Client: The target is an HTH cro/C1-type domain-containing protein from Bifidobacterium: MTNKQSMADRWIGATVSRLLKEDGYKYSDMARRMRMPYSTFSAKRHGRSPFSFPEIYAICLITGRDPAEFVPPKSHLRLLPKHPGK

The starting antibody Fv, numbered sequentially along each chain, is: VH: QVQLVQSGAEVKKPGASVKVSCKASGYIFTLETIHWVRQAPGQGLEWMGYILPILGLTEYNQKFKDRVTMTRDTSTSTVYMELSSLRSEDTAVYYCARFDLFDGGLGYWGQGTLVTVSS VL: DVVMTQSPLSLPVTLGQPASISCRSSQSLLTKRGINKLHWFQQRPGQSPRRLIYKASNRSSGVPDRFSGSGSGTDFTLKISRVEAEDVGVYYCSQDLLNLLTFGGGTKVEIK

The two are predicted to dock like this:
Amino acid sequence: MTNKQSMADRWIGATVSRLLKEDGYKYSDMARRMRMPYSTFSAKRHGRSPFSFPEIYAICLITGRDPAEFVPPKSHLRLLPKHPGK
Amino acid sequence: QVQLVQSGAEVKKPGASVKVSCKASGYIFTLETIHWVRQAPGQGLEWMGYILPILGLTEYNQKFKDRVTMTRDTSTSTVYMELSSLRSEDTAVYYCARFDLFDGGLGYWGQGTLVTVSS
Amino acid sequence: DVVMTQSPLSLPVTLGQPASISCRSSQSLLTKRGINKLHWFQQRPGQSPRRLIYKASNRSSGVPDRFSGSGSGTDFTLKISRVEAEDVGVYYCSQDLLNLLTFGGGTKVEIK
């Protein structure tokens, strides 16, 4: 992975992690219900790989949460700062 | 327009299985779940579960969890509901219905498939 | 499990008169975003169900304006302002909180 990972992907992954914990879902159970390998789910939850919109919707189907809860705040729609001197 | 076309009526003996198909026309699989709802003669509607076709994700009513399997075939835009270990009380019309992602609720219904379980 | 209770079970109505059907849920159907996860369906004799009202109060496309839905939380009402012959059938409420659906027992509307 490059250092160009979006702040939105990290925020969404953290939000999934937090909301599942609040709702009492084990991460392994969520991955299994989504038919996603656990290592893939873990990468997405930590923001190393993005969730697709259908995957977010599947989480919403299972948890009953509104998709709007996974829309990053405006401050997280930015890329990481560029290297100095470029 | 969106249409859900189901397979034809079936007559089964107790202990057998039935597999009902539901073909969606006018679109390939989307984010909208396909639900199965049955109705015994003279009775109300009973929800059985859903499948999210794009991911193959399923959720079942606990009443049927051990006997129902929902699958999809993306190449034919078709979902299937299989109910095993049939009993006479499983005699019903089985409907597929598509959840309306934008408005909410089951906005589109198939024509229904009568499954009769008799010895 | 969310239990949906409809009343009355049978509703004989004179043509041109109003009809009112009640639906009560064992849990609130109002989400944190202010959405009632309650829908109404009509099943005419010999036909598949059709959605009339979604999210408590919104008419589906093609549904006449004599149908209206109201209520919030646990108590909901479907009204038909002037019953027509084509309105004969069974009406169901349904909830989809957590996308695990349950239906009310149905209300049979018939012309007396």

Consultant: All structures and binding effects discussed here are computed, not measured.

Client: What does heavy-chain L52S + L101V + light-chain N99V do?

Consultant: It is expected to reduce affinity sharply. In the starting design, heavy-chain L52 rests on target Y57, A58 and L61, heavy-chain L101 touches Y57, and light-chain N99 hydrogen-bonds to the L61 backbone. The variant has no reliable modelled placement. Shrinking both leucines and removing the amide may weaken several supports at once.

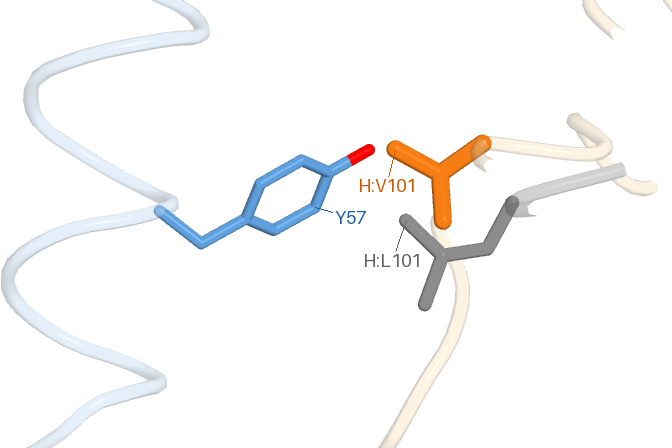
Heavy-chain L101V near target Y57, overlaid on the earlier pose, with the old side chain gray, the new one orange and target residues blue. Throughout, dashed lines are the polar contacts of just the one model drawn; the text goes by what most predictions agree on, which may be fewer bonds.

Client: And heavy-chain L101I + D103S, in CDR-H3?

Consultant: This pair is expected to enhance affinity greatly and becomes the incumbent. The antibody repositions, and I101 meets target C60, L61 and P67 as well as Y57, a largely nonpolar patch suited to isoleucine. Heavy-chain Y50 gains a hydrogen bond to target R33. Position 103 makes no lasting contact either way, but neither mutation can take sole credit.

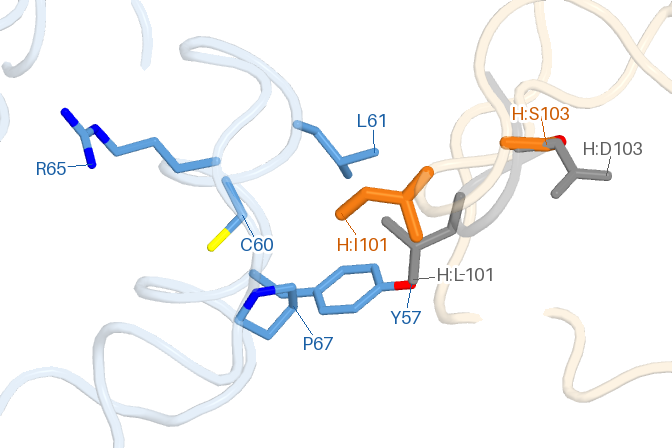
Heavy-chain L101I + D103S with target Y57, C60, L61, R65 and P67, the old binder overlaid on the new pose.

Client: What about heavy-chain F99I + light-chain L98V?

Consultant: Affinity is expected to fall. Heavy-chain position 99 loses its contact with target L61. Light-chain L98 lies against target Y25 and hydrogen-bonds to R33 through its own backbone, whereas valine meets T63 instead. The antibody shifts and the heavy-chain Y50 hydrogen bond breaks, so the smaller residues may hold it less well in place.

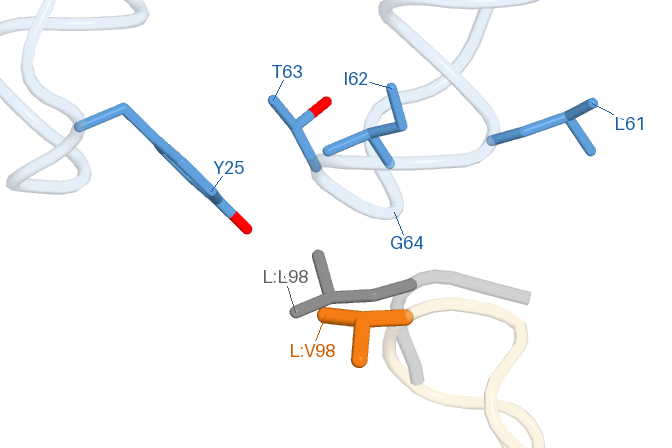
Light-chain L98V with target Y25, L61, I62, T63 and G64, the old binder overlaid on the new pose.

Client: How does heavy-chain L52R + T58D + I101S fare?

Consultant: A large reduction in affinity is expected, with no dependable bound arrangement. In the incumbent, heavy-chain L52 and I101 both cover target L61, and the heavy-chain T58 backbone bonds to target R35. Arginine and serine are probably poor partners for that hydrophobic helix face, though the aspartate could also contribute.

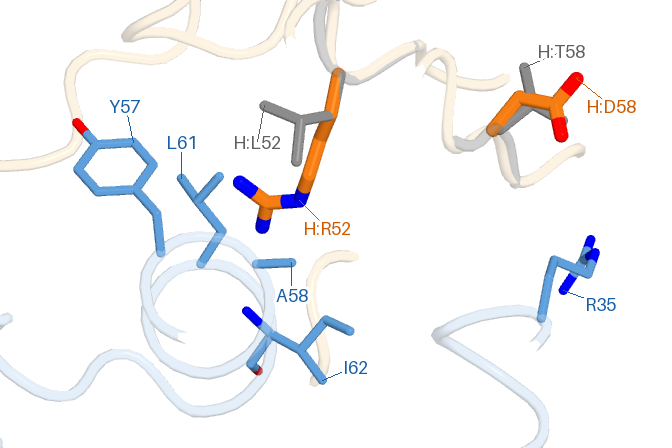
Heavy-chain L52R + T58D, overlaid on the earlier pose, with target R35, Y57, A58, L61 and I62.

Client: Suppose the variant is heavy-chain E32L + L52M + F102V?

Consultant: Expected affinity is essentially unchanged, so the incumbent stays. Leucine at heavy-chain 32 gives up a hydrogen bond to target Y57, and V102 loses a faint contact with target D66 and P67. Flexible M52 keeps target A58 and L61 and adds I62. The gains and losses may cancel.

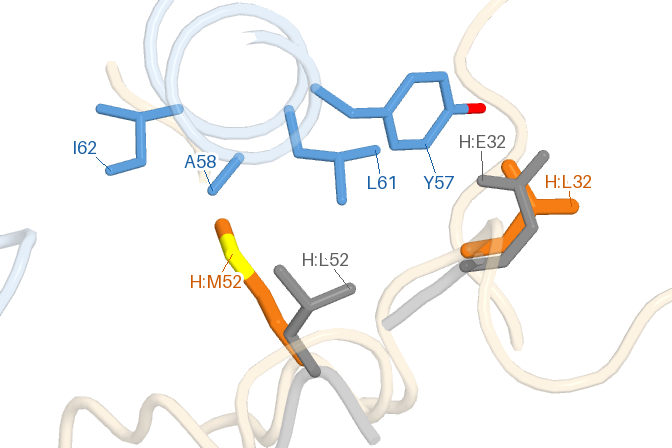
Heavy-chain L52M + E32L with target Y57, A58, L61 and I62.

Client: And heavy-chain E32L + I54E + L57W?

Consultant: These are expected to reduce affinity severely, and the docking becomes uncertain. In the incumbent, heavy-chain I54 sits on target P54, and heavy-chain L57 on target M34 and R35. Since E32L appeared in a neutral variant, suspicion falls on placing a charge against proline or crowding the site with tryptophan.

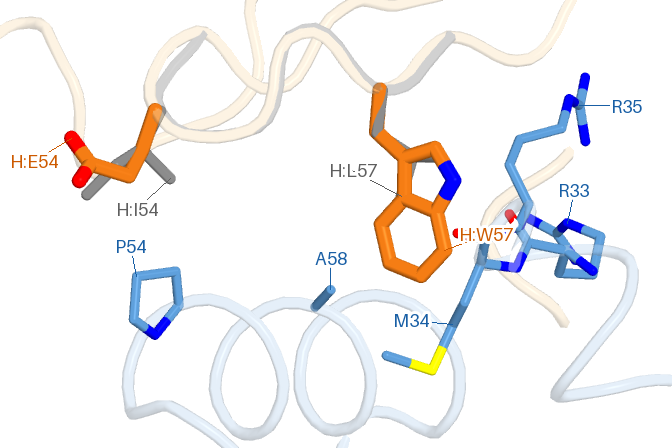
Heavy-chain L57W + I54E, overlaid on the earlier pose, with target R33, M34, R35, P54 and A58.

Client: What happens with heavy-chain L52V alone?

Consultant: It is expected to enhance affinity substantially and joins the incumbent. Valine retains leucine's contacts with target A58 and L61. Nearby, heavy-chain I54 now reaches target Y57 and A58, and heavy-chain Y50 reaches I62. A compact hydrophobic residue plausibly lets CDR-H2 settle closer to the helix, outweighing a lost salt bridge between heavy-chain E59 and target R33.

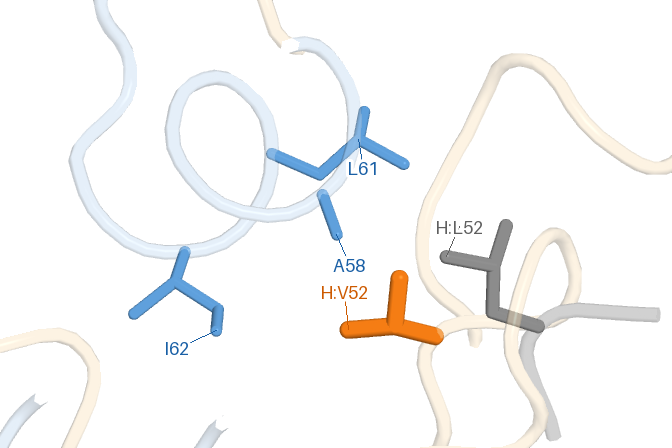
Heavy-chain L52V with target A58, L61 and I62.

Client: What of heavy-chain G56S, in the same loop?

Consultant: No real change in affinity is expected, and glycine stays. Its backbone hydrogen-bonds to target R35, while serine makes no persistent contact. That bond therefore seems dispensable.

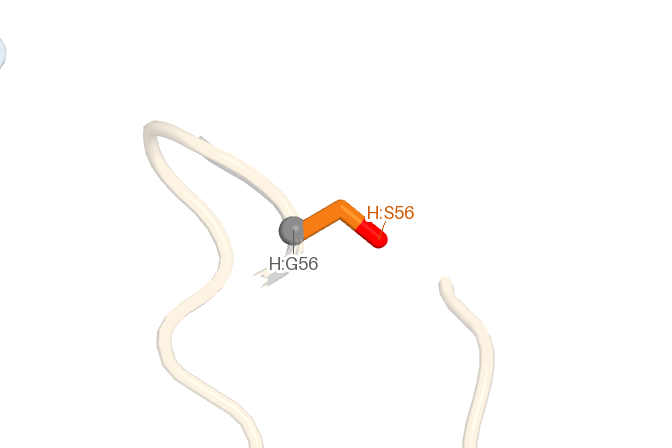
Heavy-chain G56S, with no target residue near enough to draw.

Client: How about heavy-chain F102L + light-chain N99Y?

Consultant: The pair is expected to reduce affinity markedly. Heavy-chain F102 lies on target D66 and P67, contacts that leucine loses. Light-chain N99 hydrogen-bonds to the target I62 backbone, whereas tyrosine moves to C60, L61 and G64 and bonds to the R65 backbone. The antibody shifts, breaking the heavy-chain L31 and Y50 hydrogen bonds. The bulky ring may win its contacts at the expense of the overall fit.

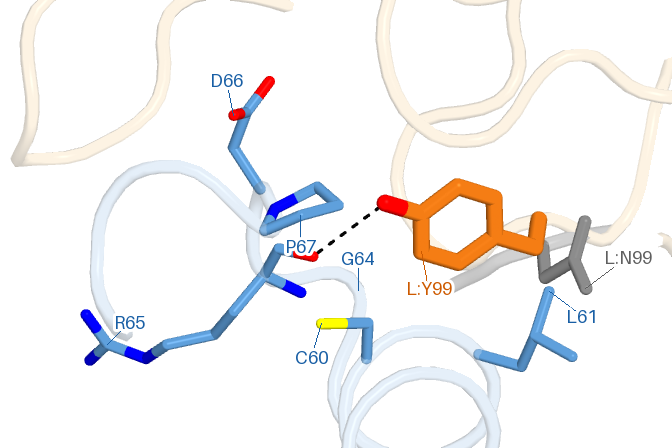
Light-chain N99Y with target C60, L61, G64, R65, D66 and P67, the old binder overlaid on the new pose.

Client: And heavy-chain L55V + I101N?

Consultant: Lower affinity is expected. V55 keeps target P54 but no longer reaches E55. N101 keeps target L61 and G64 but loses C60, and heavy-chain I54 comes away from P54 and A58. A shorter side chain and a polar one probably leave the helix less well covered.

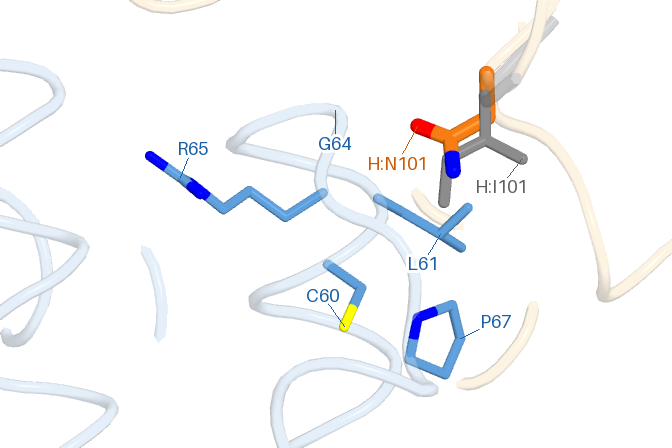
Heavy-chain I101N with target C60, L61, G64, R65 and P67.

Client: What does heavy-chain Y50L do by itself?

Consultant: It is expected to reduce affinity greatly. Tyrosine both hydrogen-bonds to target R33 and leans on I62, while leucine keeps neither contact. The position appears to need the ring's reach, its hydroxyl, or both.

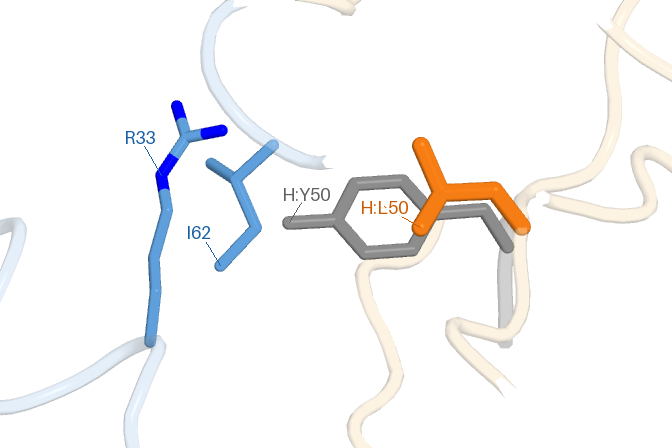
Heavy-chain Y50L with target R33 and I62.

Client: What about heavy-chain E32A + T33S + F99K?

Consultant: This is expected to enhance affinity, and all three mutations enter the incumbent. Heavy-chain positions 32 and 33 only graze target L61, before and after, and position 99 has no stable target contact in either design. The contacts do not explain the gain.

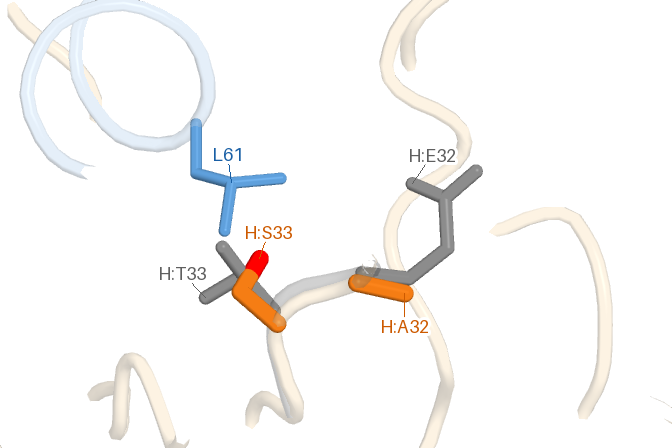
Heavy-chain E32A + T33S with target L61.

Client: And heavy-chain Y50L + L57V?

Consultant: Here affinity is expected to drop steeply. V57 preserves the contacts with target M34 and R35, but L50 again loses target R33 and I62. Light-chain N99 also loses its hydrogen bonds to target Y25 and I62. Y50L was damaging alone, so this says little about valine.

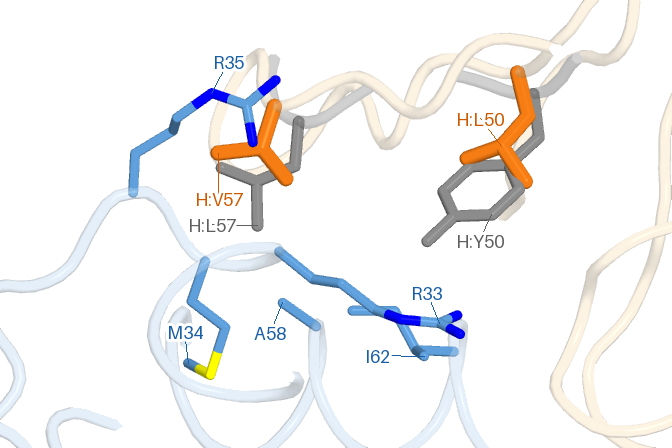
Heavy-chain L57V + Y50L with target R33, M34, R35, A58 and I62.

Client: How does heavy-chain E59V + light-chain L98F compare?

Consultant: It is expected to reduce affinity. Heavy-chain E59 forms a salt bridge with target R32, which valine exchanges for a nonpolar contact with R33. Light-chain F98 keeps leucine's contacts with target G24, Y25 and R33, but the neighbouring N99 loses its hydrogen bonds. Either the missing charge or the larger ring could be responsible.

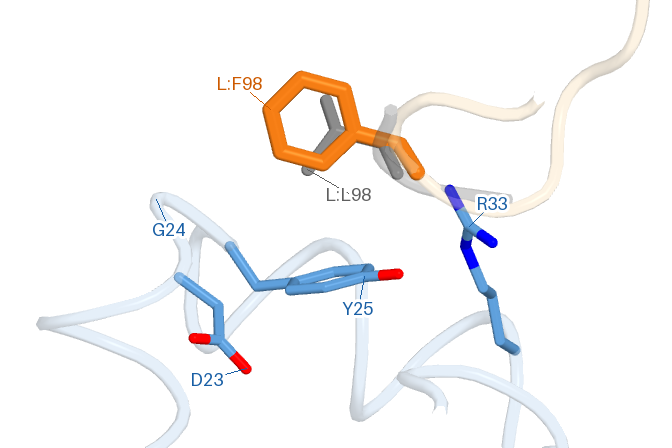
Light-chain L98F with target D23, G24, Y25 and R33.

Client: What follows from heavy-chain L31W + L55N?

Consultant: Much weaker affinity is expected. W31 keeps both the backbone hydrogen bond and the packing with target Y57. N55, however, only skims target P54, E55 and A58, and light-chain N99 loses its bond to I62. The polar replacement for L55 is the likelier cause, although it is not isolated.

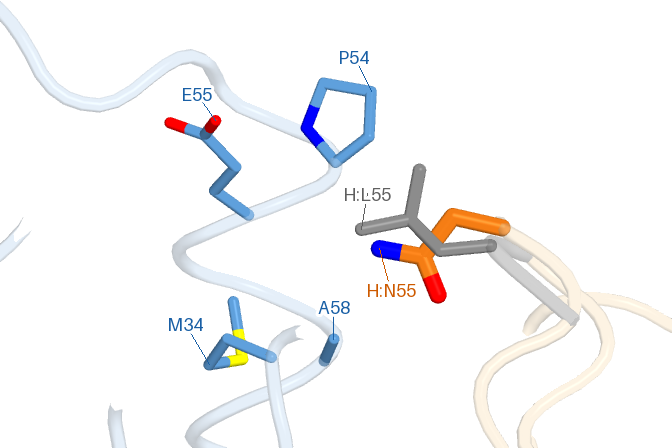
Heavy-chain L55N with target M34, P54, E55 and A58.

Client: And heavy-chain S33I + light-chain N99K + L100V?

Consultant: Together they are expected to reduce affinity heavily. Heavy-chain position 33 still only brushes target L61. Light-chain K99 loses asparagine's hydrogen bonds to target Y25 and I62 and brings a positive charge near target R33, while V100 loses leucine's contact with that arginine. The damage probably lies in CDR-L3.

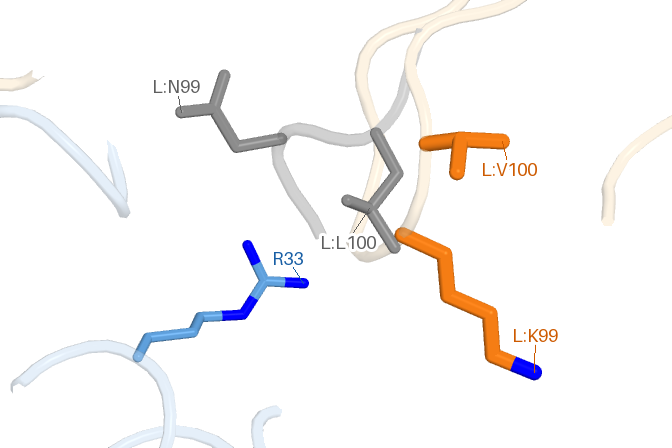
Light-chain N99K + L100V with target R33, the old binder overlaid on the new pose.

Client: What about heavy-chain L55I?

Consultant: A large loss of affinity is expected. Isoleucine keeps target P54 but trades E55 for A58. Heavy-chain L57 slides off target R35, and light-chain N99 loses its hydrogen bonds. Since the two residues are isomers, shape seems to matter: branching nearer the backbone may disturb how the loop sits.

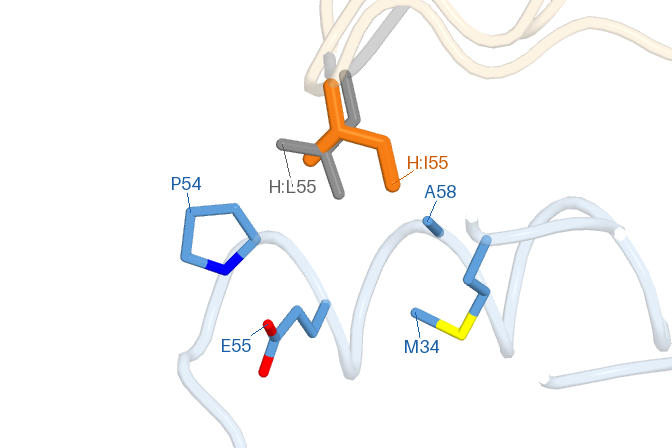
Heavy-chain L55I with target M34, P54, E55 and A58.

Client: And heavy-chain S33L + V52I?

Consultant: Affinity is expected to stay about level, so the incumbent holds. L33 makes firmer contact with target L61, and I52 adds target I62. Meanwhile heavy-chain Y50 loses I62 and heavy-chain I54 loses A58, so the extra bulk seems merely to displace its neighbours' contacts.

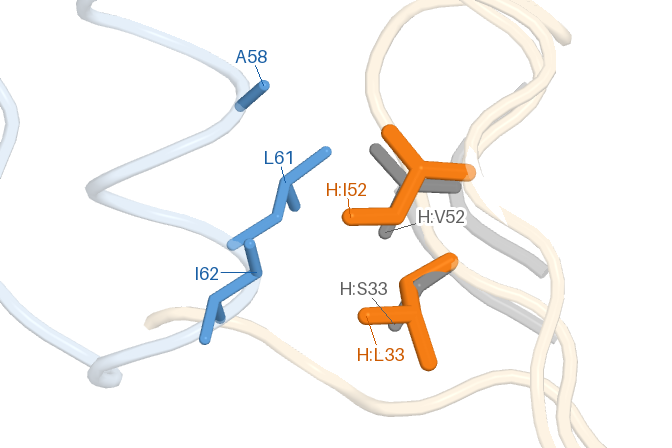
Heavy-chain V52I + S33L with target A58, L61 and I62.

Client: Which design comes out best overall?

Consultant: The one carrying heavy-chain E32A + T33S + L52V + F99K + L101I + D103S, with the light chain unchanged. It is expected to enhance affinity greatly over the start, and its interface is modelled with confidence. Its sequence is: VH: QVQLVQSGAEVKKPGASVKVSCKASGYIFTLASIHWVRQAPGQGLEWMGYIVPILGLTEYNQKFKDRVTMTRDTSTSTVYMELSSLRSEDTAVYYCARKDIFSGGLGYWGQGTLVTVSS VL: DVVMTQSPLSLPVTLGQPASISCRSSQSLLTKRGINKLHWFQQRPGQSPRRLIYKASNRSSGVPDRFSGSGSGTDFTLKISRVEAEDVGVYYCSQDLLNLLTFGGGTKVEIK

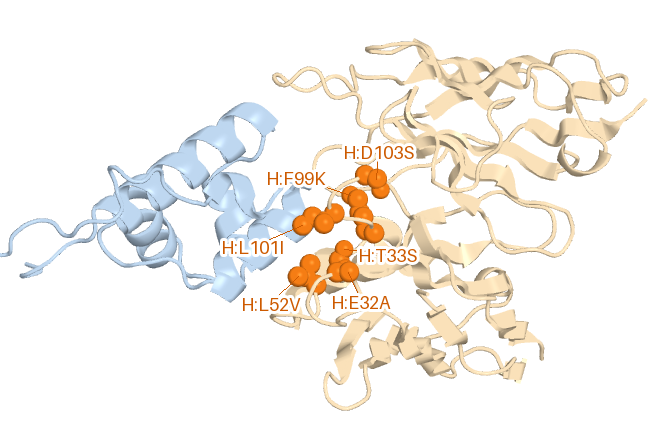
The final complex, with the target pale blue, the binder pale orange and side chains that differ from the start as orange spheres.

Client: What does this target want from a binder?

Consultant: The predictions favor well-fitted hydrophobic side chains along the target helix from P54 to I62 and onward to P67. On the heavy chain, that means compact valine at 52, leucine specifically at 55, and tyrosine at 50 to bridge target I62 and R33. These three have support from single mutations. Evidence from combined mutations favors keeping heavy-chain I54, I101 and F102 on this surface, and L57 on target M34 and R35.

Around that core, the favored residues are heavy-chain E59 opposite target R32, light-chain L98 on target Y25, light-chain N99 hydrogen-bonding to Y25 and I62, and light-chain L100 on target R33.

The predictions argue against polar or charged residues at heavy-chain 52, 54, 55 and 101, and against replacing heavy-chain Y50 or light-chain N99. They also caution against adding bulk just to gain contacts, and against assuming that leucine, isoleucine and valine are interchangeable.